# Mutations in a minibinder against CutA

The target is the bacterial divalent-cation tolerance protein CutA.

Target sequence: MNDPLLVLTTYPDQEGAERLAAELVRARLAACVNVLPAVRSFYLWEGRENSGTEHQLFIKTRDALYPQVESAILDAHPYELPEIIATTISRGLPGYLNWIESSTS

Starting minibinder sequence: SILRRIAERLLRKNEALRDSGDFDAMVALIDEIMKHFKQPMIQLSLAILKDAAENRVDFKRIYRKVKIILEYLIRQ

The two are predicted to dock like this:
Amino acid sequence: MNDPLLVLTTYPDQEGAERLAAELVRARLAACVNVLPAVRSFYLWEGRENSGTEHQLFIKTRDALYPQVESAILDAHPYELPEIIATTISRGLPGYLNWIESSTS
Amino acid sequence: SILRRIAERLLRKNEALRDSGDFDAMVALIDEIMKHFKQPMIQLSLAILKDAAENRVDFKRIYRKVKIILEYLIRQ
Repeated sequence: MNDPLLVLTTYPDQEGAERLAAELVRARLAACVNVLPAVRSFYLWEGRENSGTEHQLFIKTRDALYPQVESAILDAHPYELPEIIATTISRGLPGYLNWIESSTS
Repeated sequence: SILRRIAERLLRKNEALRDSGDFDAMVALIDEIMKHFKQPMIQLSLAILKDAAENRVDFKRIYRKVKIILEYLIRQ
């Protein structure tokens, strides 16, 4: 089994986030994608404080699919530098982890 | 809205640049988008693309991302 992977990304509007989530699942690039309620992001850009509203996605997938997941996000995302980061799912309910693999194969 | 119509016009300008390799025209288009659309992350994205265009790096990728940005702005 390839390592289960959690990919985090954001999208600036809810409808776009939901379209991206649906596309990832339809393409079998993710077993499940959560689209969370709006969050506030705070950051510095060019030494200036910025903030904005965006929608967090939690993408449950396999490590081997990361490049395809990244490409799908970039192809849908209006940002040149979107948040796309990942971490390995080190533990989980075995049946759920098996489902991640079967849904993405 | 007026901003949607502006984004639609700029999308047509971007399509006219498809496969042209005209980096100077692309810089001008990016500047025009930045003038009208002030969302911080869009501004950052356009600044990165403008720098790439000024350095003559990967015209096709710049064209594609500018298209994605404008299509997103039209939907707002």

All structures and effects described here are computed predictions, and none has been measured in the laboratory.

## Design 1: M41->H

Mutating binder residue M41->H leaves predicted binding essentially unchanged from the starting design, which remains the reference. In the binder's third helix, methionine lies against target Y43 and Y79, and histidine keeps the same partners. A flexible thioether and an imidazole can both cover aromatic surface, which may explain the tolerance. Elsewhere, binder K65 gains a salt bridge to target E80, while binder R75 no longer rests against target R19.

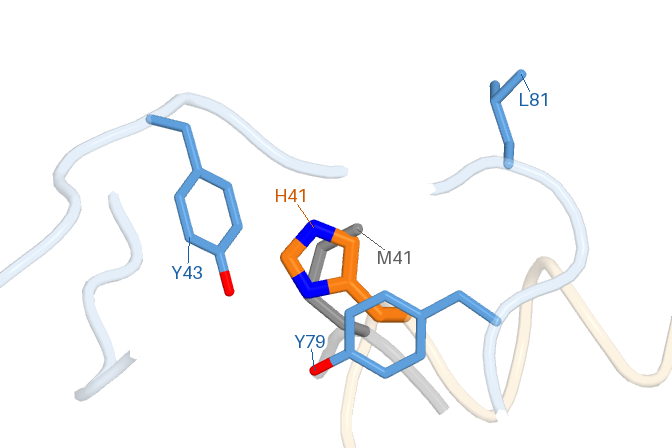
M41->H beside target Y43, Y79 and L81, with the old side chain in gray, the new one in orange and target residues in blue. The close-ups each come from a single predicted structure, whose polar contacts are dashed; the text follows the consensus of the predictions, so the two can differ.

## Design 2: P40->R, L49->F, R64->K and Y72->E

The combination of P40->R, L49->F, R64->K and Y72->E is predicted to weaken binding and is discarded. In the reference, P40 and L49 of the third helix meet target N50 and E80, respectively. In the fourth helix, R64 has no consistent partner, while Y72 covers target P12, D13 and P78. The variant cannot be placed reliably, so its contacts are unknown. Glutamate at 72 would remove a ring from the prolines and bring negative charge near D13, a plausible liability, although the other mutations may contribute.

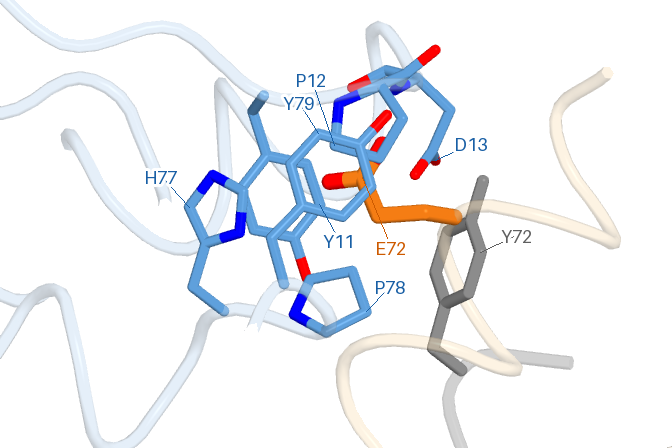
Y72->E, overlaid on the reference pose, with target P12, D13 and P78 among the residues drawn.

## Design 3: R75->W

With R75->W, the binder is predicted to bind about as well as the reference, and arginine is kept. Near the end of the fourth helix, R75 touches target R19, bringing like charges together. Tryptophan would remove that repulsion and could lie against the target's guanidinium group. Its position is uncertain, however, and the contacts cannot explain why no benefit appears.

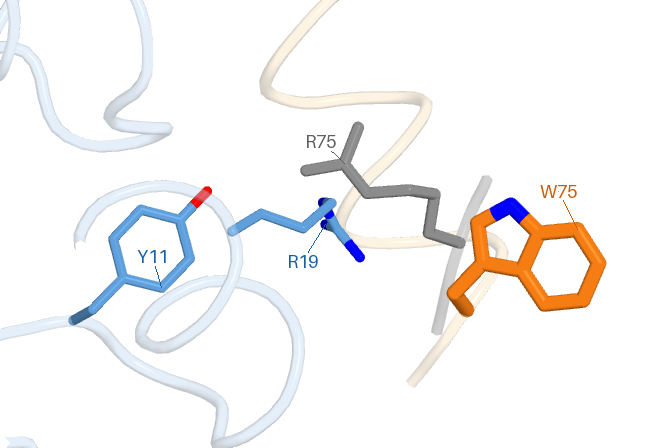
R75->W near target Y11 and R19.

## Design 4: I68->V and Y72->F

The modelled interface improves with I68->V and Y72->F, and this design becomes the reference. Both mutations trim side chains in the fourth helix. Isoleucine at 68 contacts target D75 and P78, whereas the shorter valine contacts H77 and P78. Phenylalanine at 72 keeps the tyrosine's partners, target P12, D13 and P78, without the hydroxyl. Binder R75 also trades its contact with target R19 for one with E15, though it stays near R19's charge.

Compact nonpolar groups may fit more closely around the target's proline rings, but the gain cannot be assigned to either mutation separately.

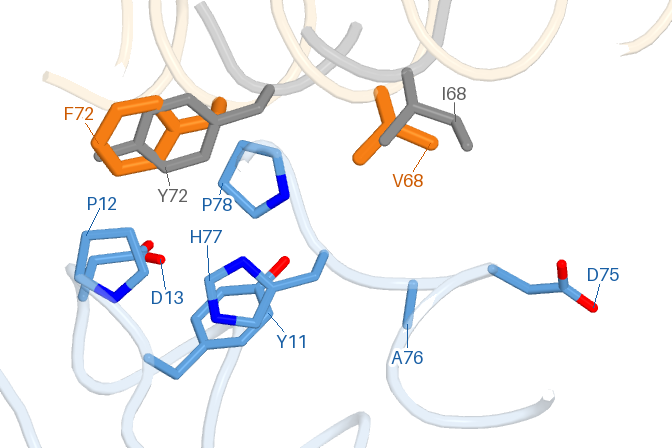
I68->V and Y72->F with target P12, D13, D75, H77, P78 and neighbouring residues.

## Design 5: I42->V and V68->Y

Predicted binding is weaker after I42->V and V68->Y, so neither is retained. In the reference, I42 of the third helix touches target Y79, and V68 sits against target H77 and P78. No dependable arrangement emerges for the variant. Shortening residue 42 could reduce coverage of Y79, and tyrosine could be too large for the valine's site, but this design cannot separate those possibilities.

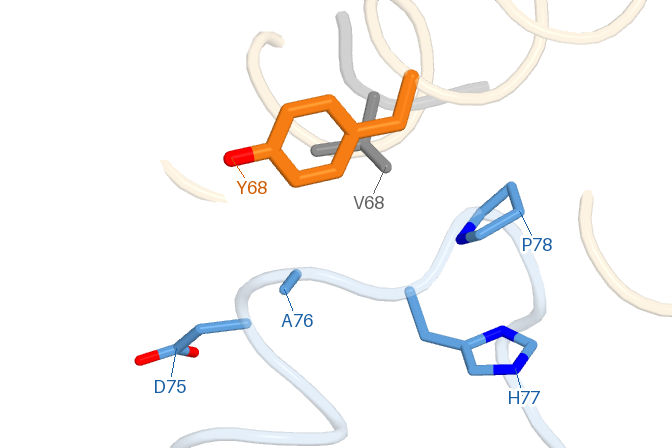
V68->Y beside target D75, A76, H77 and P78.

## Design 6: S45->V and I69->T

Together, S45->V and I69->T are predicted to weaken binding greatly, and the reference stands. Binder S45, in the third helix, lies against target Y79 and E80 and hydrogen bonds to the E80 backbone. Binder I69, in the fourth, contacts target P78. Valine has no hydroxyl to offer the backbone, while threonine presents a smaller, more polar surface to the proline. Both mutations could therefore disturb the hold on the same target loop, though the variant's binding geometry is unresolved.

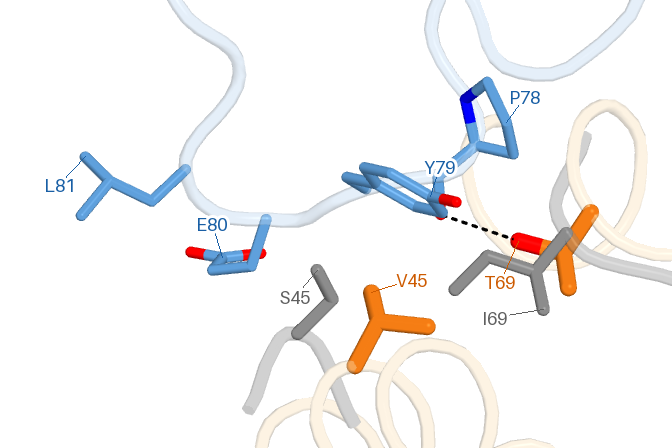
S45->V and I69->T along target P78, Y79, E80 and L81.

## Design 7: R61->Y, I69->F, F72->R and R75->Y

The modelled interface deteriorates sharply with R61->Y, I69->F, F72->R and R75->Y, which are all dropped. These mutations run along the fourth helix. In the reference, R61 and R75 form salt bridges to target E80 and D13, respectively, while I69 and F72 both touch target P78. Neutral tyrosines cannot preserve the salt bridges, and the proline's neighbours become bulkier at 69 and charged at 72. Without a reliable model of the complex, any of these remains a possible cause.

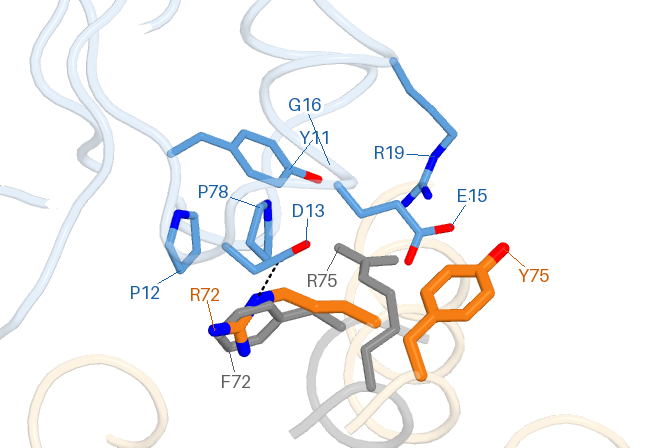
F72->R and R75->Y with target residues including P12, D13, E15, R19 and P78.

## Design 8: S45->V

On its own, S45->V is predicted to weaken binding, and serine stays. The mutant has no well-defined placement, but the serine's contacts suggest a reason: a branched hydrocarbon cannot reproduce a side-chain hydrogen bond to the backbone of target E80, and it may crowd target Y79. The loss is smaller than in design 6, which was made from the same reference. This suggests that I69->T adds a cost of its own, at least alongside S45->V.

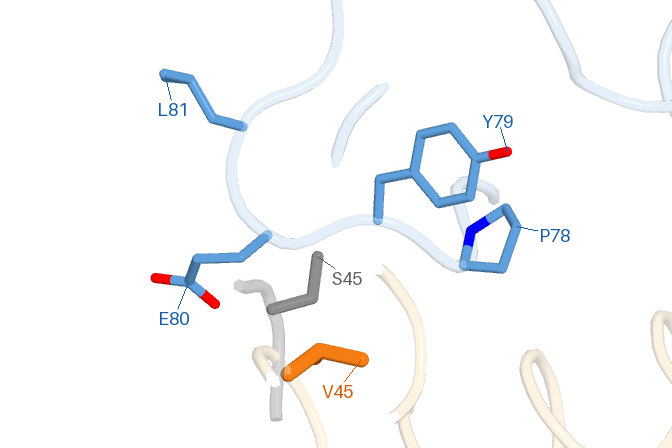
S45->V facing the target loop from P78 to L81.

## Design 9: S45->G and L49->F

A design carrying S45->G and L49->F is predicted to bind far worse and is set aside. These binder positions lie about a helical turn apart, and both contact target E80 in the reference. Glycine removes the hydroxyl and tends to destabilize helices, while phenylalanine brings a larger, rigid group toward the glutamate. The new contacts are undetermined. The result fits a need for serine's hydrogen bond, since glycine and valine both lack the hydroxyl, but L49->F may share responsibility.

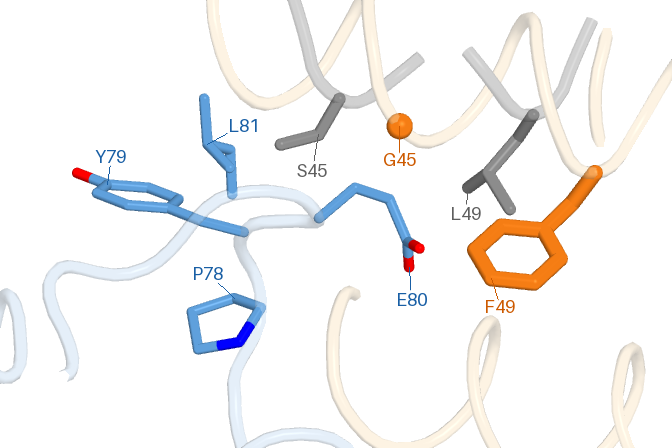
S45->G and L49->F beside target P78, Y79, E80 and L81.

## Design 10: P40->E, R61->Q, V68->T and F72->M

Introducing P40->E, R61->Q, V68->T and F72->M makes predicted binding much weaker, and the reference is unchanged. Binder P40 now contacts target W45 in the reference, so glutamate would put a charge beside an indole. Glutamine at 61 cannot form the salt bridge to target E80. Around target P78, threonine replaces a valine methyl with a hydroxyl, and methionine replaces a flat ring with a flexible chain. The variant's position is too uncertain to show which change matters most.

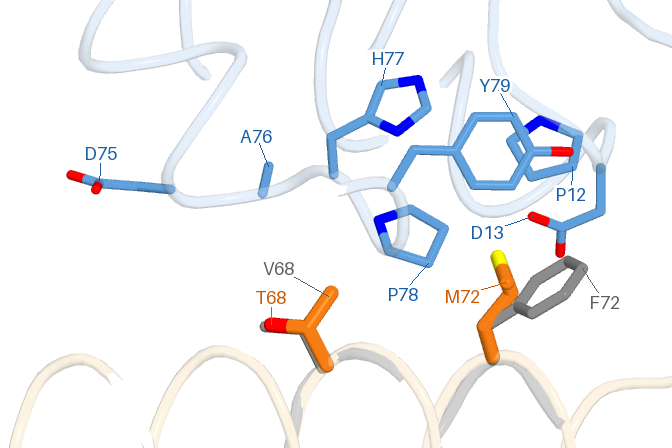
V68->T and F72->M, superimposed on the reference pose, near target residues including P12, D13, H77 and P78.

## Design 11: Q43->L, L49->F, R61->M and R75->Y

With Q43->L, L49->F, R61->M and R75->Y, the binder is predicted to bind much worse, so none is carried forward. In the reference, binder Q43 touches target W45, L49 touches target E80, and the arginines pair with target E80 and D13. The replacements make the face more hydrophobic while removing charges that complement those acidic residues. Lost electrostatic pairing is a reasonable explanation, as in design 7, but no trustworthy complex is obtained and no mutation is isolated.

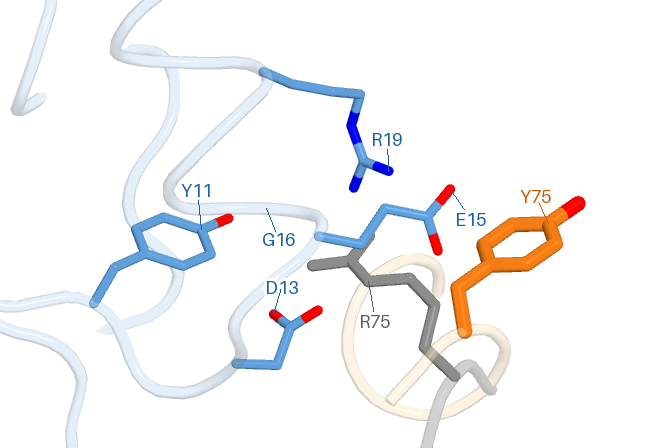
R75->Y near target Y11, D13, E15, G16 and R19.

## Design 12: L44->H

The single mutation L44->H is predicted to strengthen binding and gives a new reference. Leucine at this third-helix position only grazes target W45 and L81, whereas histidine settles against W45. Its flat imidazole probably offers the indole a better-matched surface. Binder S45 also gains a hydrogen bond to the backbone of target P78, and binder K65 loses a packing contact with target E80, so part of the effect may come from a small readjustment of the interface.

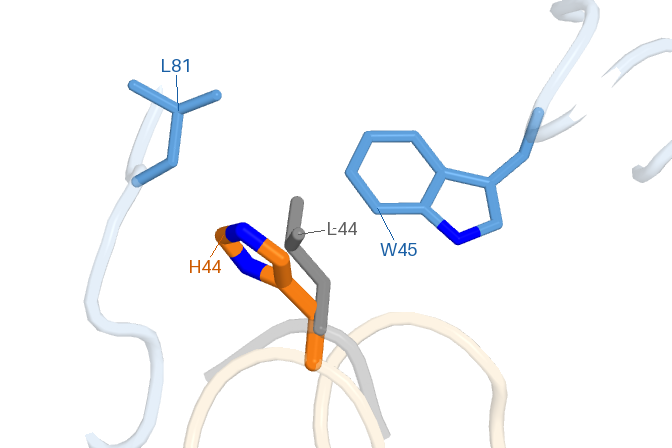
L44->H beside target W45 and L81.

## Design 13: I69->L

Predicted binding is stronger with I69->L, which joins the reference. Both isomers reach target P78 from the fourth helix, and binder S45 gives up its hydrogen bond to the P78 backbone, so the contacts do not account for the gain. Leucine branches farther from the main chain and generally favors helices more than isoleucine does. Either property could help while preserving an aliphatic surface beside the proline.

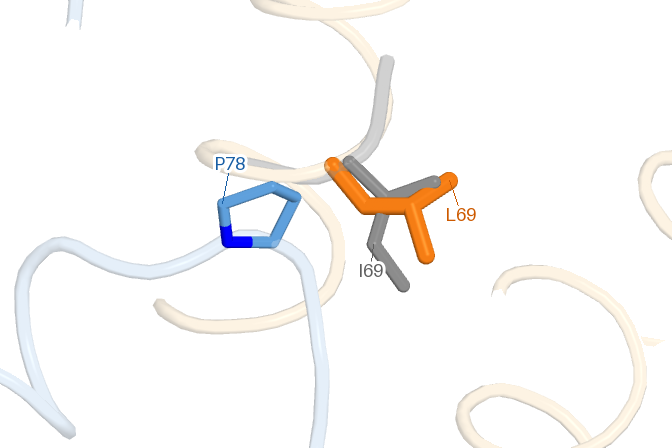
I69->L next to target P78.

## Design 14: P40->V and H44->N

The modelled interface deteriorates when P40->V and H44->N are combined, and both are rejected. Each binder position contacts target W45 before and after mutation, but binder L69 loses contact with target P78. Asparagine offers the indole less surface than histidine, and replacing proline may alter the geometry at the start of the third helix. Either could shift the binder enough to affect the more distant contact.

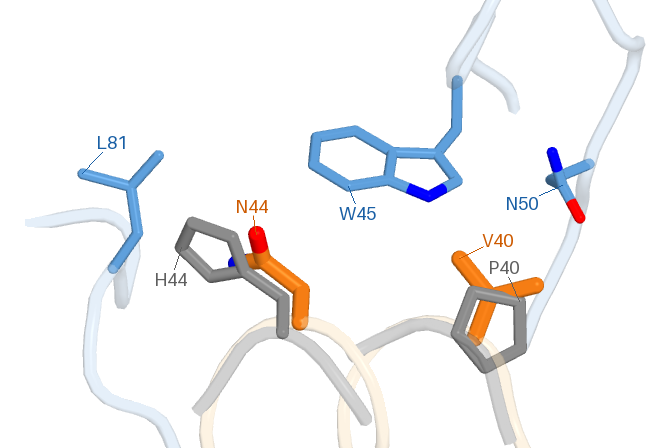
P40->V and H44->N with target W45, N50 and L81.

## Design 15: D51->N, N55->Q, F59->Y and R64->H

The set D51->N, N55->Q, F59->Y and R64->H is predicted to strengthen binding, and the whole set enters the reference. Binder positions 51 and 55 in the third helix and 59 in the fourth have no persistent target contact before or after. At 64, arginine only brushes target D75, while histidine lies against it and hydrogen bonds to its backbone.

A shorter, more constrained side chain may hold this polar contact more readily. R64->H is thus the most visible explanation, although the other mutations could act through the binder's fold or overall charge.

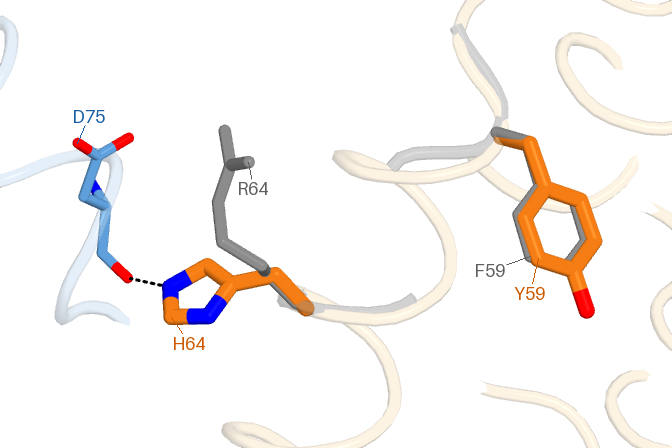
R64->H and F59->Y, with target D75.

## Design 16: V68->Y

By itself, V68->Y is predicted to weaken binding severely, and valine is retained. Valine sits against target H77 and P78, but tyrosine contacts target D75 and A76 instead. Binder H64 also loses its hydrogen bond to the D75 backbone. The ring apparently cannot fit the valine's site and disrupts a neighbouring interaction. This agrees with designs 4 and 5 in suggesting that space at 68 is limited.

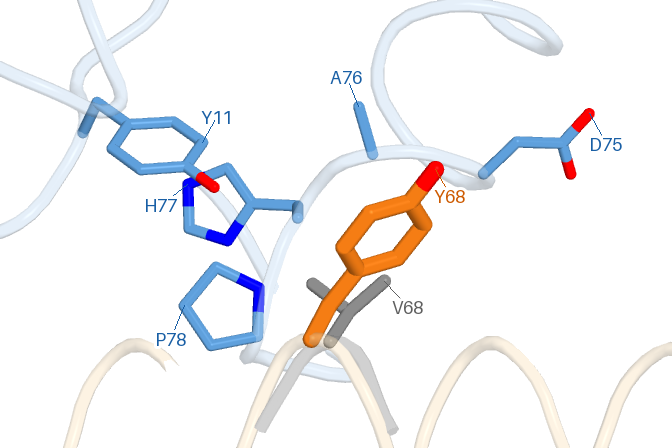
V68->Y with target Y11, D75, A76, H77 and P78.

## Design 17: K35->E

The charge reversal K35->E has no appreciable effect on predicted binding and is not adopted. This position lies in the binder's second helix, where neither lysine nor glutamate makes a sustained contact with the target. Its separation from the interface probably explains the indifference to charge.

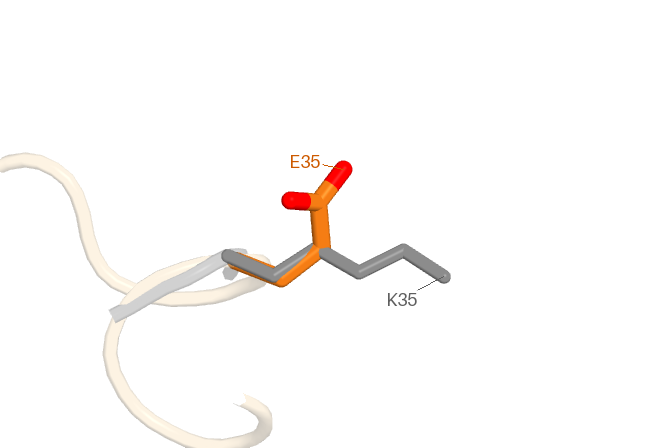
K35->E, with no target residue close enough to be drawn.

## The final design and the target's preferences

Design 15 is the best overall. It carries L44->H, D51->N, N55->Q, F59->Y, R64->H, I68->V, I69->L and Y72->F. It is predicted to bind far better than the starting design, and its interface is modelled with confidence.

Final sequence: SILRRIAERLLRKNEALRDSGDFDAMVALIDEIMKHFKQPMIQHSLAILKNAAEQRVDYKRIYHKVKVLLEFLIRQ

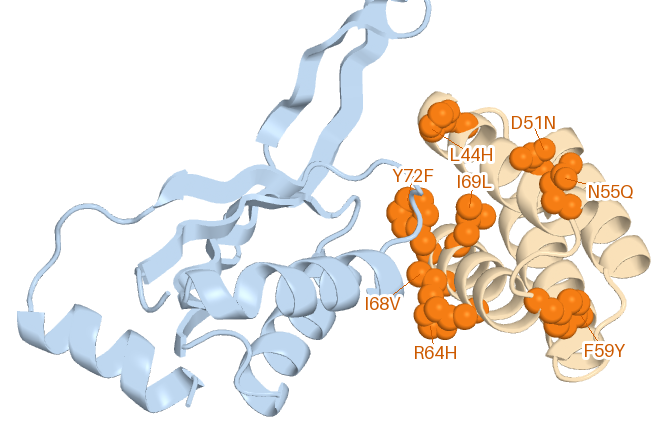
The final complex, with the target in pale blue, the binder in pale orange and side chains that differ from the start as orange spheres.

The predictions favor a binder whose third and fourth helices surround the target loop from H77 to E80. On the aromatic side, binder M41 covers target W45 and Y79, I42 adds nonpolar contact with Y79, and a histidine ring at 44 suits W45. Around target P78, the preferred residues are a small hydrophobic valine at 68 and phenylalanine at 72, which also reaches target P12 and D13. Leucine is favored at 69, although its contact with P78 does not persist in the final model.

The favored polar groups address both backbone and charge. Binder S45 hydrogen bonds to the backbone of target E80, H64 to that of D75, and K65 to those of L74, H77 and Y79. Target E80 is flanked by binder I48 and L49 and paired with binder R61 and K65, while binder R75 pairs with target D13 despite the nearby target R19.

The predictions argue most directly against tyrosine at 68 and valine in place of the serine at 45. More tentatively, because the evidence comes from combined mutations, they discourage phenylalanine at 49, an uncharged residue at 61, threonine or phenylalanine at 69, and loss of the aromatic ring at 72.